Side-chain replacements in a minibinder against Skp

The target was the periplasmic chaperone Skp from Cyclonatronum.

Target sequence: MLVLGVSQLFAQQRIGYAEPQRILDSIPEREQVETQLEAFYNEWEQDYNQMYERYSEELFLFEESRNQLSSAQVRQEEARLSQMVEELTLMQQEFGVMFEERRAELLIPIVERINRAIEAVAEERGLDYVFQSETSNAEPIFFIIRDNPHSVNITDEVIARMNR

Starting binder sequence: SKEQIEQIKENLEIVREHREQLQENFAKSKESFAKMKEEPDGRAPPPPRKATDEYFKMSRDEINKAERFIRKLERQLEEEEEEEEEEQ

Co-folded model of the target and the binder:
Amino acid sequence: MLVLGVSQLFAQQRIGYAEPQRILDSIPEREQVETQLEAFYNEWEQDYNQMYERYSEELFLFEESRNQLSSAQVRQEEARLSQMVEELTLMQQEFGVMFEERRAELLIPIVERINRAIEAVAEERGLDYVFQSETSNAEPIFFIIRDNPHSVNITDEVIARMNR
Amino acid sequence: SKEQIEQIKENLEIVREHREQLQENFAKSKESFAKMKEEPDGRAPPPPRKATDEYFKMSRDEINKAERFIRKLERQLEEEEEEEEEEQ
Repeated sequence: MLVLGVSQLFAQQRIGYAEPQRILDSIPEREQVETQLEAFYNEWEQDYNQMYERYSEELFLFEESRNQLSSAQVRQEEARLSQMVEELTLMQQEFGVMFEERRAELLIPIVERINRAIEAVAEERGLDYVFQSETSNAEPIFFIIRDNPHSVNITDEVIARMNR
Repeated sequence: SKEQIEQIKENLEIVREHREQLQENFAKSKESFAKMKEEPDGRAPPPPRKATDEYFKMSRDEINKAERFIRKLERQLEEEEEEEEEEQ
């Protein structure tokens, strides 16, 4: 044998990549998150619609009886109706932040599980780093690694590991 | 070797671009959340944000991983460049 010193495998860093949104879309926890967020929105919407319906009824009754009220009674009713509108406005303004907090609560354990699966696959394959090929918003990452033969896509292996 | 040096440089490019994407996504997420918290009249109490802050920390941890790996590759590149110079 004249093949001496197959070039020592130098301490080359091995890199993989994963598509986190594809992983998330392929596990049953995604549907559980969607269901819980829908329930959270529906509970808020139900409360909002009940308040709005009450406001609409009271506005209608006030407008029908307006000419039979004193000036002081009109001002009192207008102030009360304005407070109902303010409450409806506050419910809408705060919902966006409450929804994102709830979403984060549901996603944290899932992201931790995905990360553990990525780390496990990376260890099994001897990878030193794994990068994301998609954004968390399901937008494709347009970072193109066209001529890097050292990157390996581990997405399907991670999905398989998570669905065992 | 020169081939090893070129491979390390290519890996650095990949990880640096990944770090930049992570940093951009993190900044966009923080800006988007800050806009949601603005109060038109200033009367609403601040909403709870414990889980949102933990999620941002997870994103920051990914940036830190990329930065650590970049430093590892930079050290290896210096070592390979010094070895190549000594062999000449």

Every structure and effect reported here was computed rather than measured.

The first variant, Ala66Leu/Gln76Asn, changed the binder's second helix, where Ala66 rested against target Tyr129 and Gln76 hydrogen-bonded to target Gln13. The prediction was far worse than for the parent, meaning the best design so far. No reliable bound arrangement emerged. Crowding at Tyr129 or the shorter reach of asparagine could have been responsible.

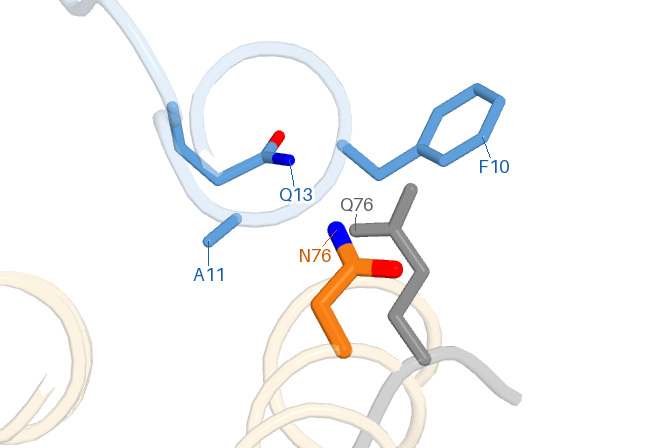
Gln76Asn near target Phe10, Ala11 and Gln13, with the old side chain gray, the new one orange and target residues blue. These views use one predicted model apiece and draw its polar contacts as dashes; the text goes by what most predictions agree on, which may be fewer bonds.

In Gln4Ala/Pro46Ser/Ala51Phe/Glu54Lys, the first two positions had no steady target contact. Ala51 touched target Ala104 and Glu105 and bonded through its backbone to Glu101, while Glu54 lay against target Ile108, near the like-charged Glu112. Set against the parent, this variant had inferior predicted binding. Phe51 touched target Glu105 and Ile108, Lys54 formed a salt bridge with target Glu112, and binder Met36 reached target Val97. Losing the backbone bond at position 51 may have outweighed these gains.

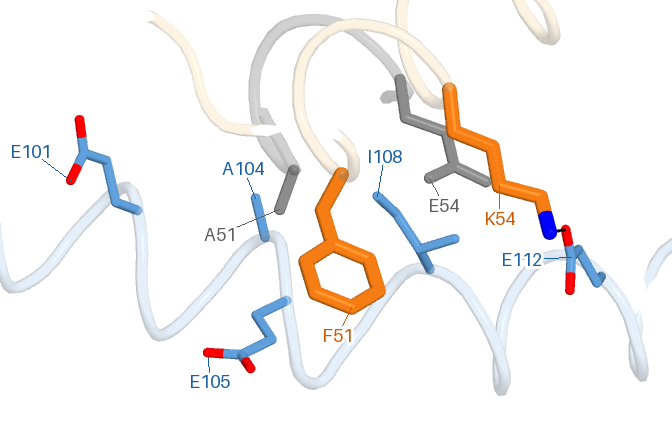
Ala51Phe/Glu54Lys beside target Glu101, Ala104, Glu105, Ile108 and Glu112.

Thr52Val replaced a residue near the start of the second helix that hydrogen-bonded to target Glu101 through both backbone and side chain. Once it was introduced, the modelled interaction weakened sharply, and the binder could not be placed with confidence. Valine resembles threonine in shape but lacks its hydroxyl, suggesting that the side-chain bond was an important anchor.

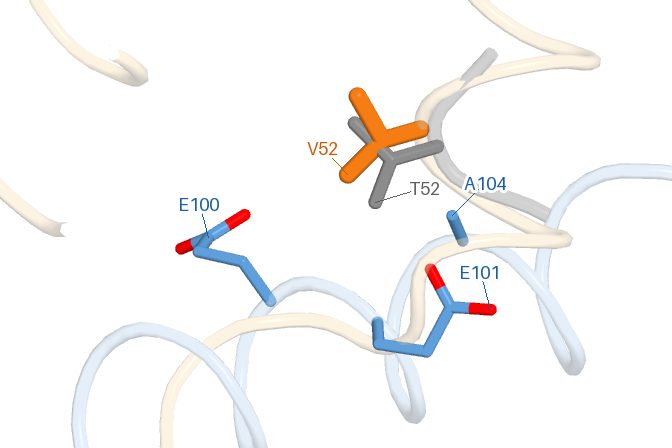
Thr52Val, laid onto the parent's pose, with target Glu100, Glu101 and Ala104.

Asn11Ser/Ile14Val/Met36Phe/Leu73Phe involved both helices. Asn11 had bonded to the backbone of target Gln13 and touched Ile15, while Ile14, Met36 and Leu73 met target Phe131, Glu100 and Gln13, respectively. The computed verdict was far worse, with no dependable complex. Shortening two contact residues and enlarging two others probably spoiled the fit, though their effects could not be separated.

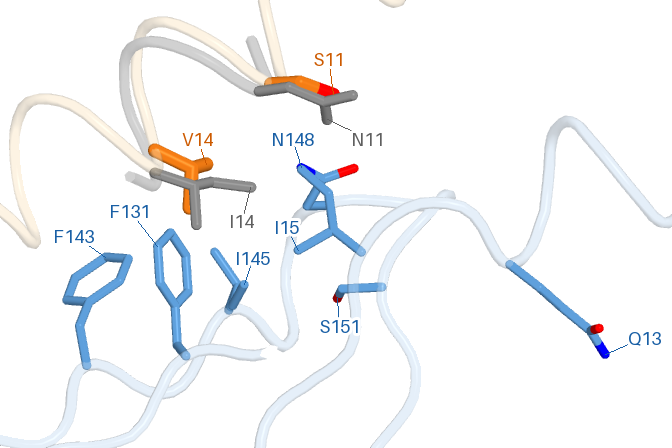
Asn11Ser/Ile14Val near target Gln13, Ile15, Phe131 and Asn148.

Met36Thr/Ala44His/Lys65Phe/Ala66Val altered Met36 beside target Glu100, a loop alanine grazing target Glu94, a lysine paired with target Glu119, and Ala66 against target Tyr129. Compared with the parent, its predicted binding was far inferior, and its placement was uncertain. The removed charge may have mattered, as may the extra bulk at position 66, a feature shared with the first variant.

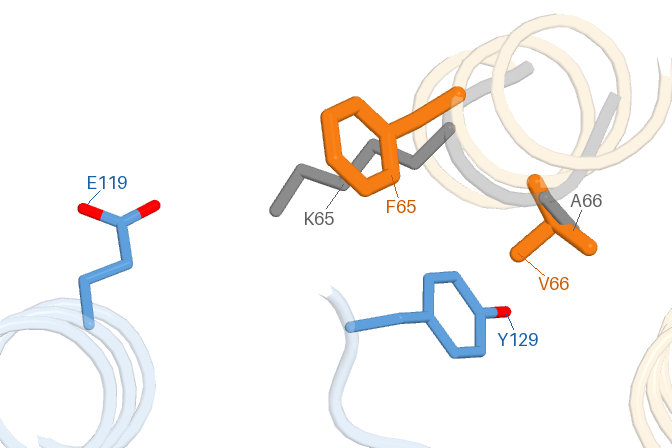
Lys65Phe/Ala66Val, laid onto the parent's pose, with target Glu119 and Tyr129.

Gln4Tyr/Phe69Trp changed one residue without a steady partner and another nestled among target Gln13, Ile15, Asp128 and Tyr129. With these replacements, the predicted interaction weakened greatly, leaving no trustworthy pose. Tryptophan's larger ring system may not have fitted the site, although Tyr4 could also have contributed.

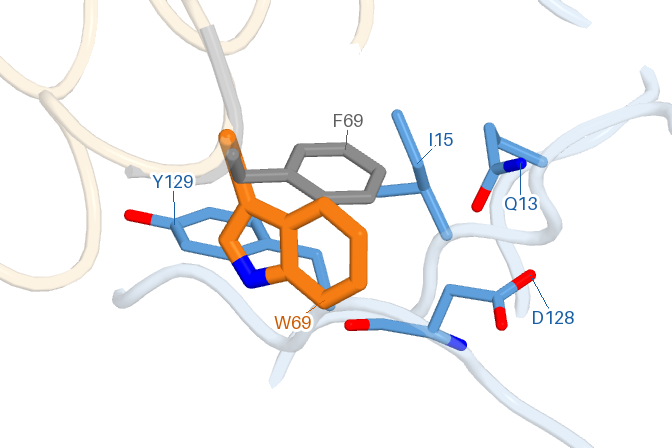
Phe69Trp, laid onto the parent's pose, among target Gln13, Ile15, Asp128 and Tyr129.

Pro47Leu/Arg49Thr lay in the loop between the binder's helices, where Pro47 touched target Val97 and Arg49 only brushed target Glu101. The prediction was far better, and this variant became the parent. Leu47 spread across target Glu94, Val97 and Met98, Thr49 made only glancing contacts, and binder Met36 gained target Gly96. Leucine's broader nonpolar coverage of the target helix was a plausible cause, but neither replacement was tried alone.

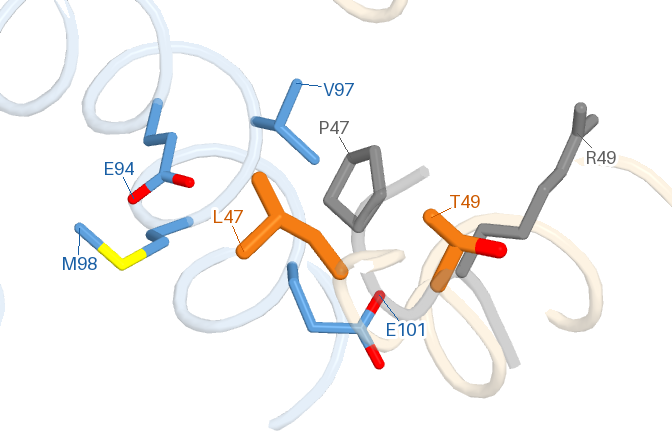
Pro47Leu/Arg49Thr against target Glu94, Val97, Met98 and Glu101.

Ala51Tyr enlarged the small residue that met target Ala104 and Glu105 and offered its backbone to Glu101. Against the new parent, its modelled binding was far inferior. Tyrosine reached target Ile108, but the backbone bond disappeared and the binder shifted. Binder Phe33 lost target Val97 and Glu100, and Met36 lost target Gly96. As with phenylalanine here, a ring apparently kept the helix from seating closely.

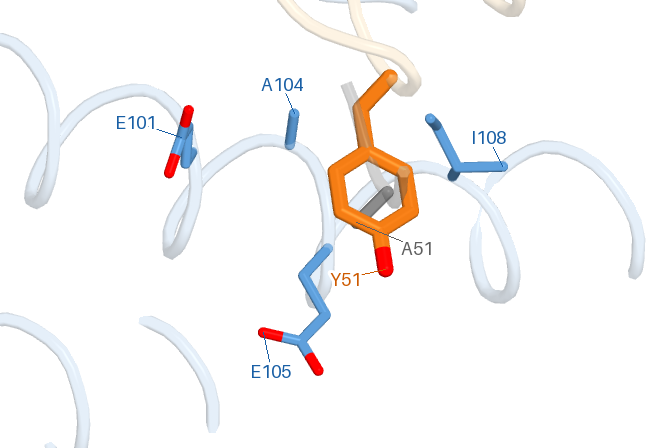
Ala51Tyr beside target Glu101, Ala104, Glu105 and Ile108.

Phe69Pro removed the ring lying among target Gln13, Ile15, Asp128 and Tyr129. Once proline was introduced, the computed interaction weakened severely, and no convincing complex remained. Proline probably both gave up the aromatic packing and distorted the helix, since it cannot donate a backbone hydrogen bond.

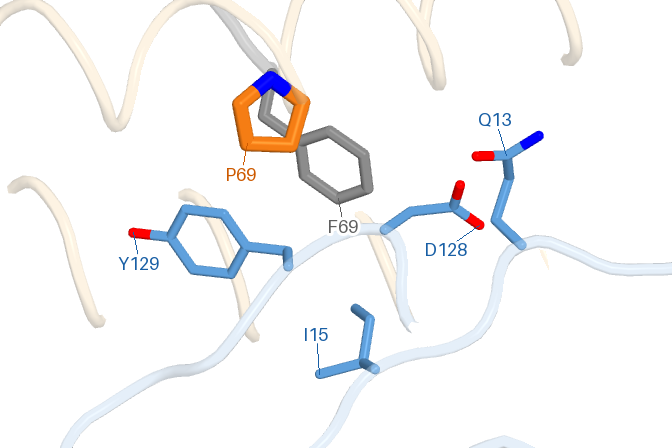
Phe69Pro, laid onto the parent's pose, with target Gln13, Ile15, Asp128 and Tyr129.

Ala44Leu/Phe69Tyr changed that same ring along with the loop alanine that skimmed target Glu94. The prediction was far worse, and the binder's position was unresolved. Tyrosine's added hydroxyl may have been hard to accommodate in a snug site, but the loop leucine could equally have interfered.

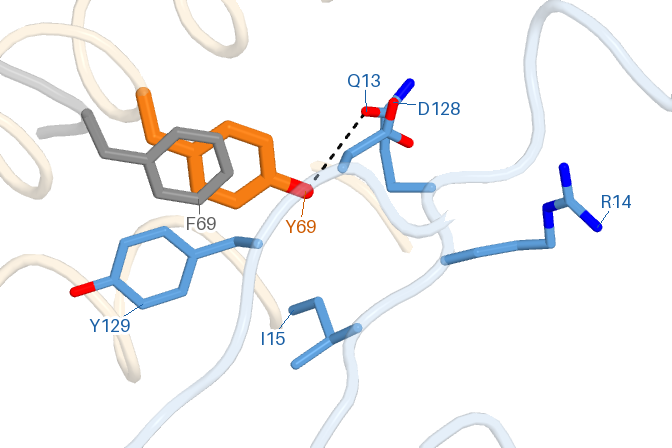
Phe69Tyr near target Gln13, Arg14, Ile15, Asp128 and Tyr129.

Gln21Met replaced a first-helix residue lying against target Thr135 and Ile141. Set against the parent, its predicted binding was superior, and it was carried forward. Met21 kept only the Thr135 contact. Elsewhere, binder Lys72 met target Gln13, and binder Gln7 lost its hydrogen bond to target His150. Methionine is easier to bury than a polar amide, but the contacts did not clearly explain the gain.

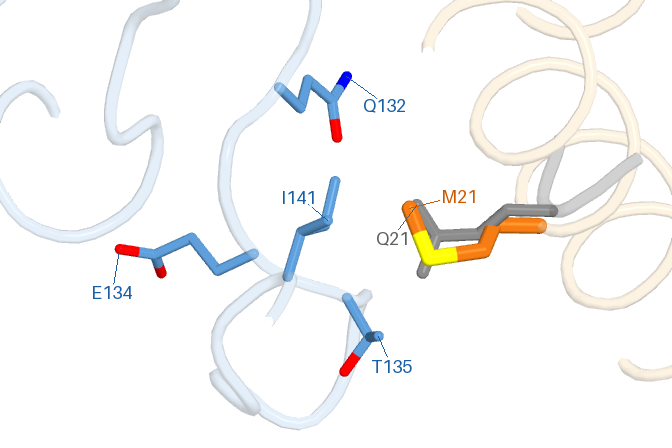
Gln21Met beside target Gln132, Glu134, Thr135 and Ile141.

In Met36Leu/Pro40Ala/Glu54Lys/Arg60Lys, Met36 had touched target Gly96 and Glu100, Pro40 target Gln93, and Glu54 target Ile108, close to Glu112. Arg60 had no steady partner. With these replacements, the modelled interaction strengthened, giving a new parent. Leu36 kept target Gly96, Ala40 met target Glu94, and binder Arg43 switched its salt bridge from target Glu86 to Glu87. Lys54 stayed on target Ile108 and paired with Glu112. Turning repulsion into attraction probably helped, although it was never tested alone and had not rescued the variant containing Ala51Phe.

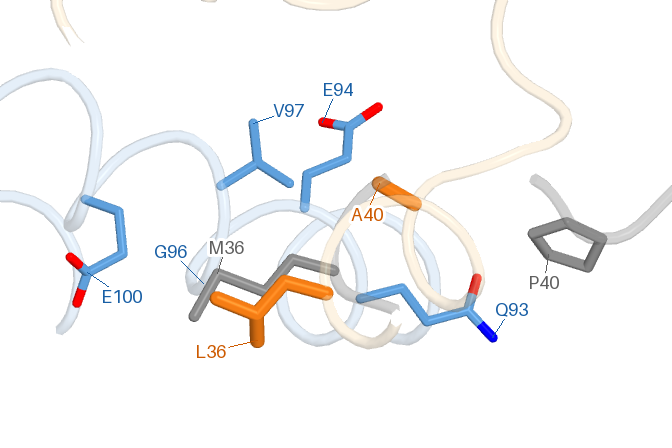
Met36Leu/Pro40Ala along target Gln93, Glu94, Gly96, Val97 and Glu100.

Glu10Asp/Phe33Gly/Ala40Phe/Lys65Tyr came next. Glu10 had grazed target Asn148, Phe33 covered target Val97 and Glu100, Ala40 met target Glu94, and Lys65 by now rested on target Tyr129. The computed verdict was far worse. Phe40 spanned target Leu90, Gln93, Glu94 and Val97, and Tyr65 bonded to the backbone of target Asp128. However, Gly33 made no lasting contact, binder Arg43 lost its bridge to target Glu87, and Leu47 lost target Met98. Trading an aromatic anchor for helix-destabilizing glycine may have cost more than the new contacts returned.

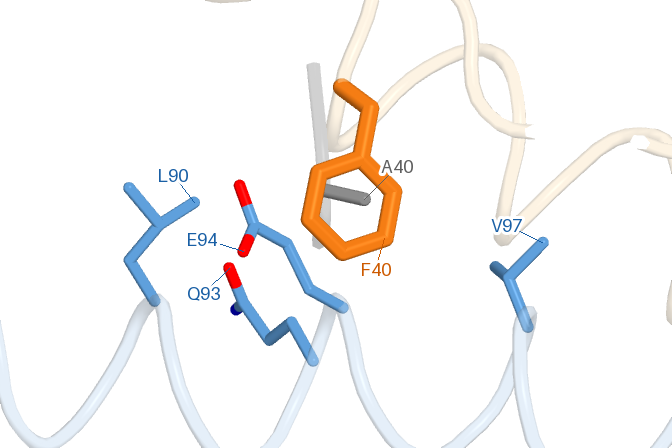
Ala40Phe against target Leu90, Gln93, Glu94 and Val97.

Glu13Arg reversed the charge of a first-helix residue with no consistent target contact. Its predicted binding was about the same as that of the parent, which was retained. Arginine also found no steady partner, which likely explained the indifference.

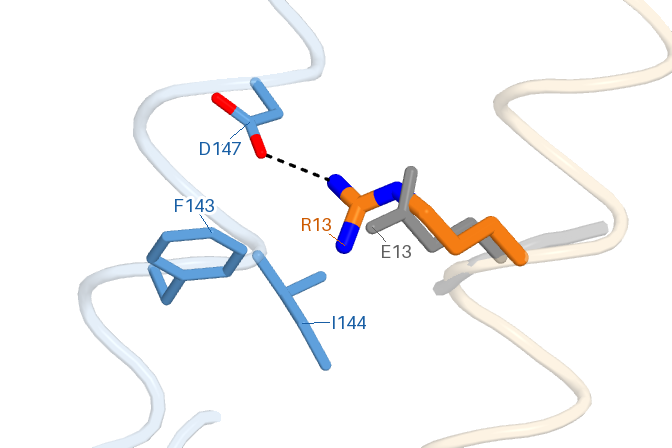
Glu13Arg with target Phe143, Ile144 and Asp147.

Tyr55Met/Lys72Glu changed a second-helix tyrosine resting on target Ile108 and a lysine just reaching target Gln13. After these replacements, the modelled interaction persisted essentially unaltered, and the parent stayed. Met55 touched target Ala104 and Ile108, while Glu72 remained peripheral. Methionine seemingly supplied nonpolar packing comparable to the ring's.

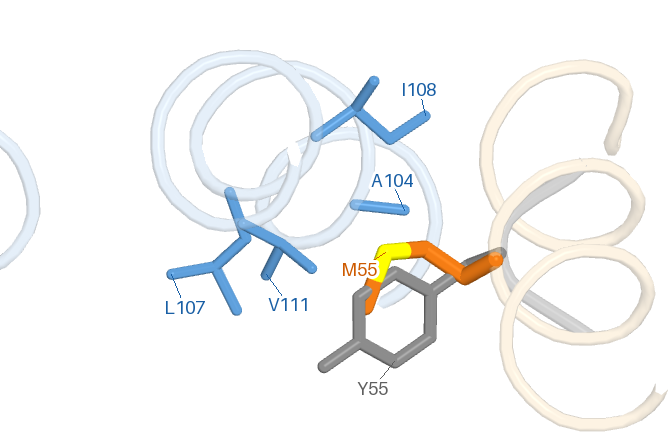
Tyr55Met beside target Ala104, Leu107, Ile108 and Val111.

The best design overall carried Gln21Met/Met36Leu/Pro40Ala/Pro47Leu/Arg49Thr/Glu54Lys/Arg60Lys. Its interface was modelled with confidence, and it was predicted to bind far better than the starting design.

Final binder sequence: SKEQIEQIKENLEIVREHREMLQENFAKSKESFAKLKEEADGRAPPLPTKATDKYFKMSKDEINKAERFIRKLERQLEEEEEEEEEEQ

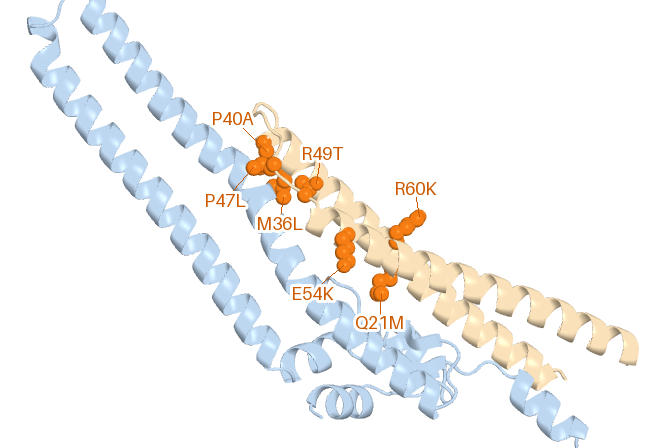
The whole final complex, with the target pale blue, the binder pale orange and side chains differing from the start as orange spheres.

Taken together, the predictions favored a binder that gripped two regions of Skp. Along the target's helical surface, they favored hydrophobic side chains at binder positions 33 and 47 around target Val97, and at 55 and 58 around target Ile108, with tyrosine or methionine serving at 55. Binder Arg43 and Lys54 supplied positive charges for nearby target glutamates. Target Glu101 was best served by a small Ala51 and a hydroxyl-bearing Thr52.

Around the target's strands, the favored design kept hydrogen bonds from binder Asn11 to target Gln13 and from binder His18 to target Tyr129 and Gln132. Binder Ile14, Val15, Ala66 and Phe69 provided nonpolar packing, and methionine was preferred to glutamine at 21. The predictions argued most directly against a ring at 51, loss of the hydroxyl at 52 and proline at 69. Combined replacements also cautioned, less conclusively, against other aromatics at 69, larger residues at 66 and glycine at 33.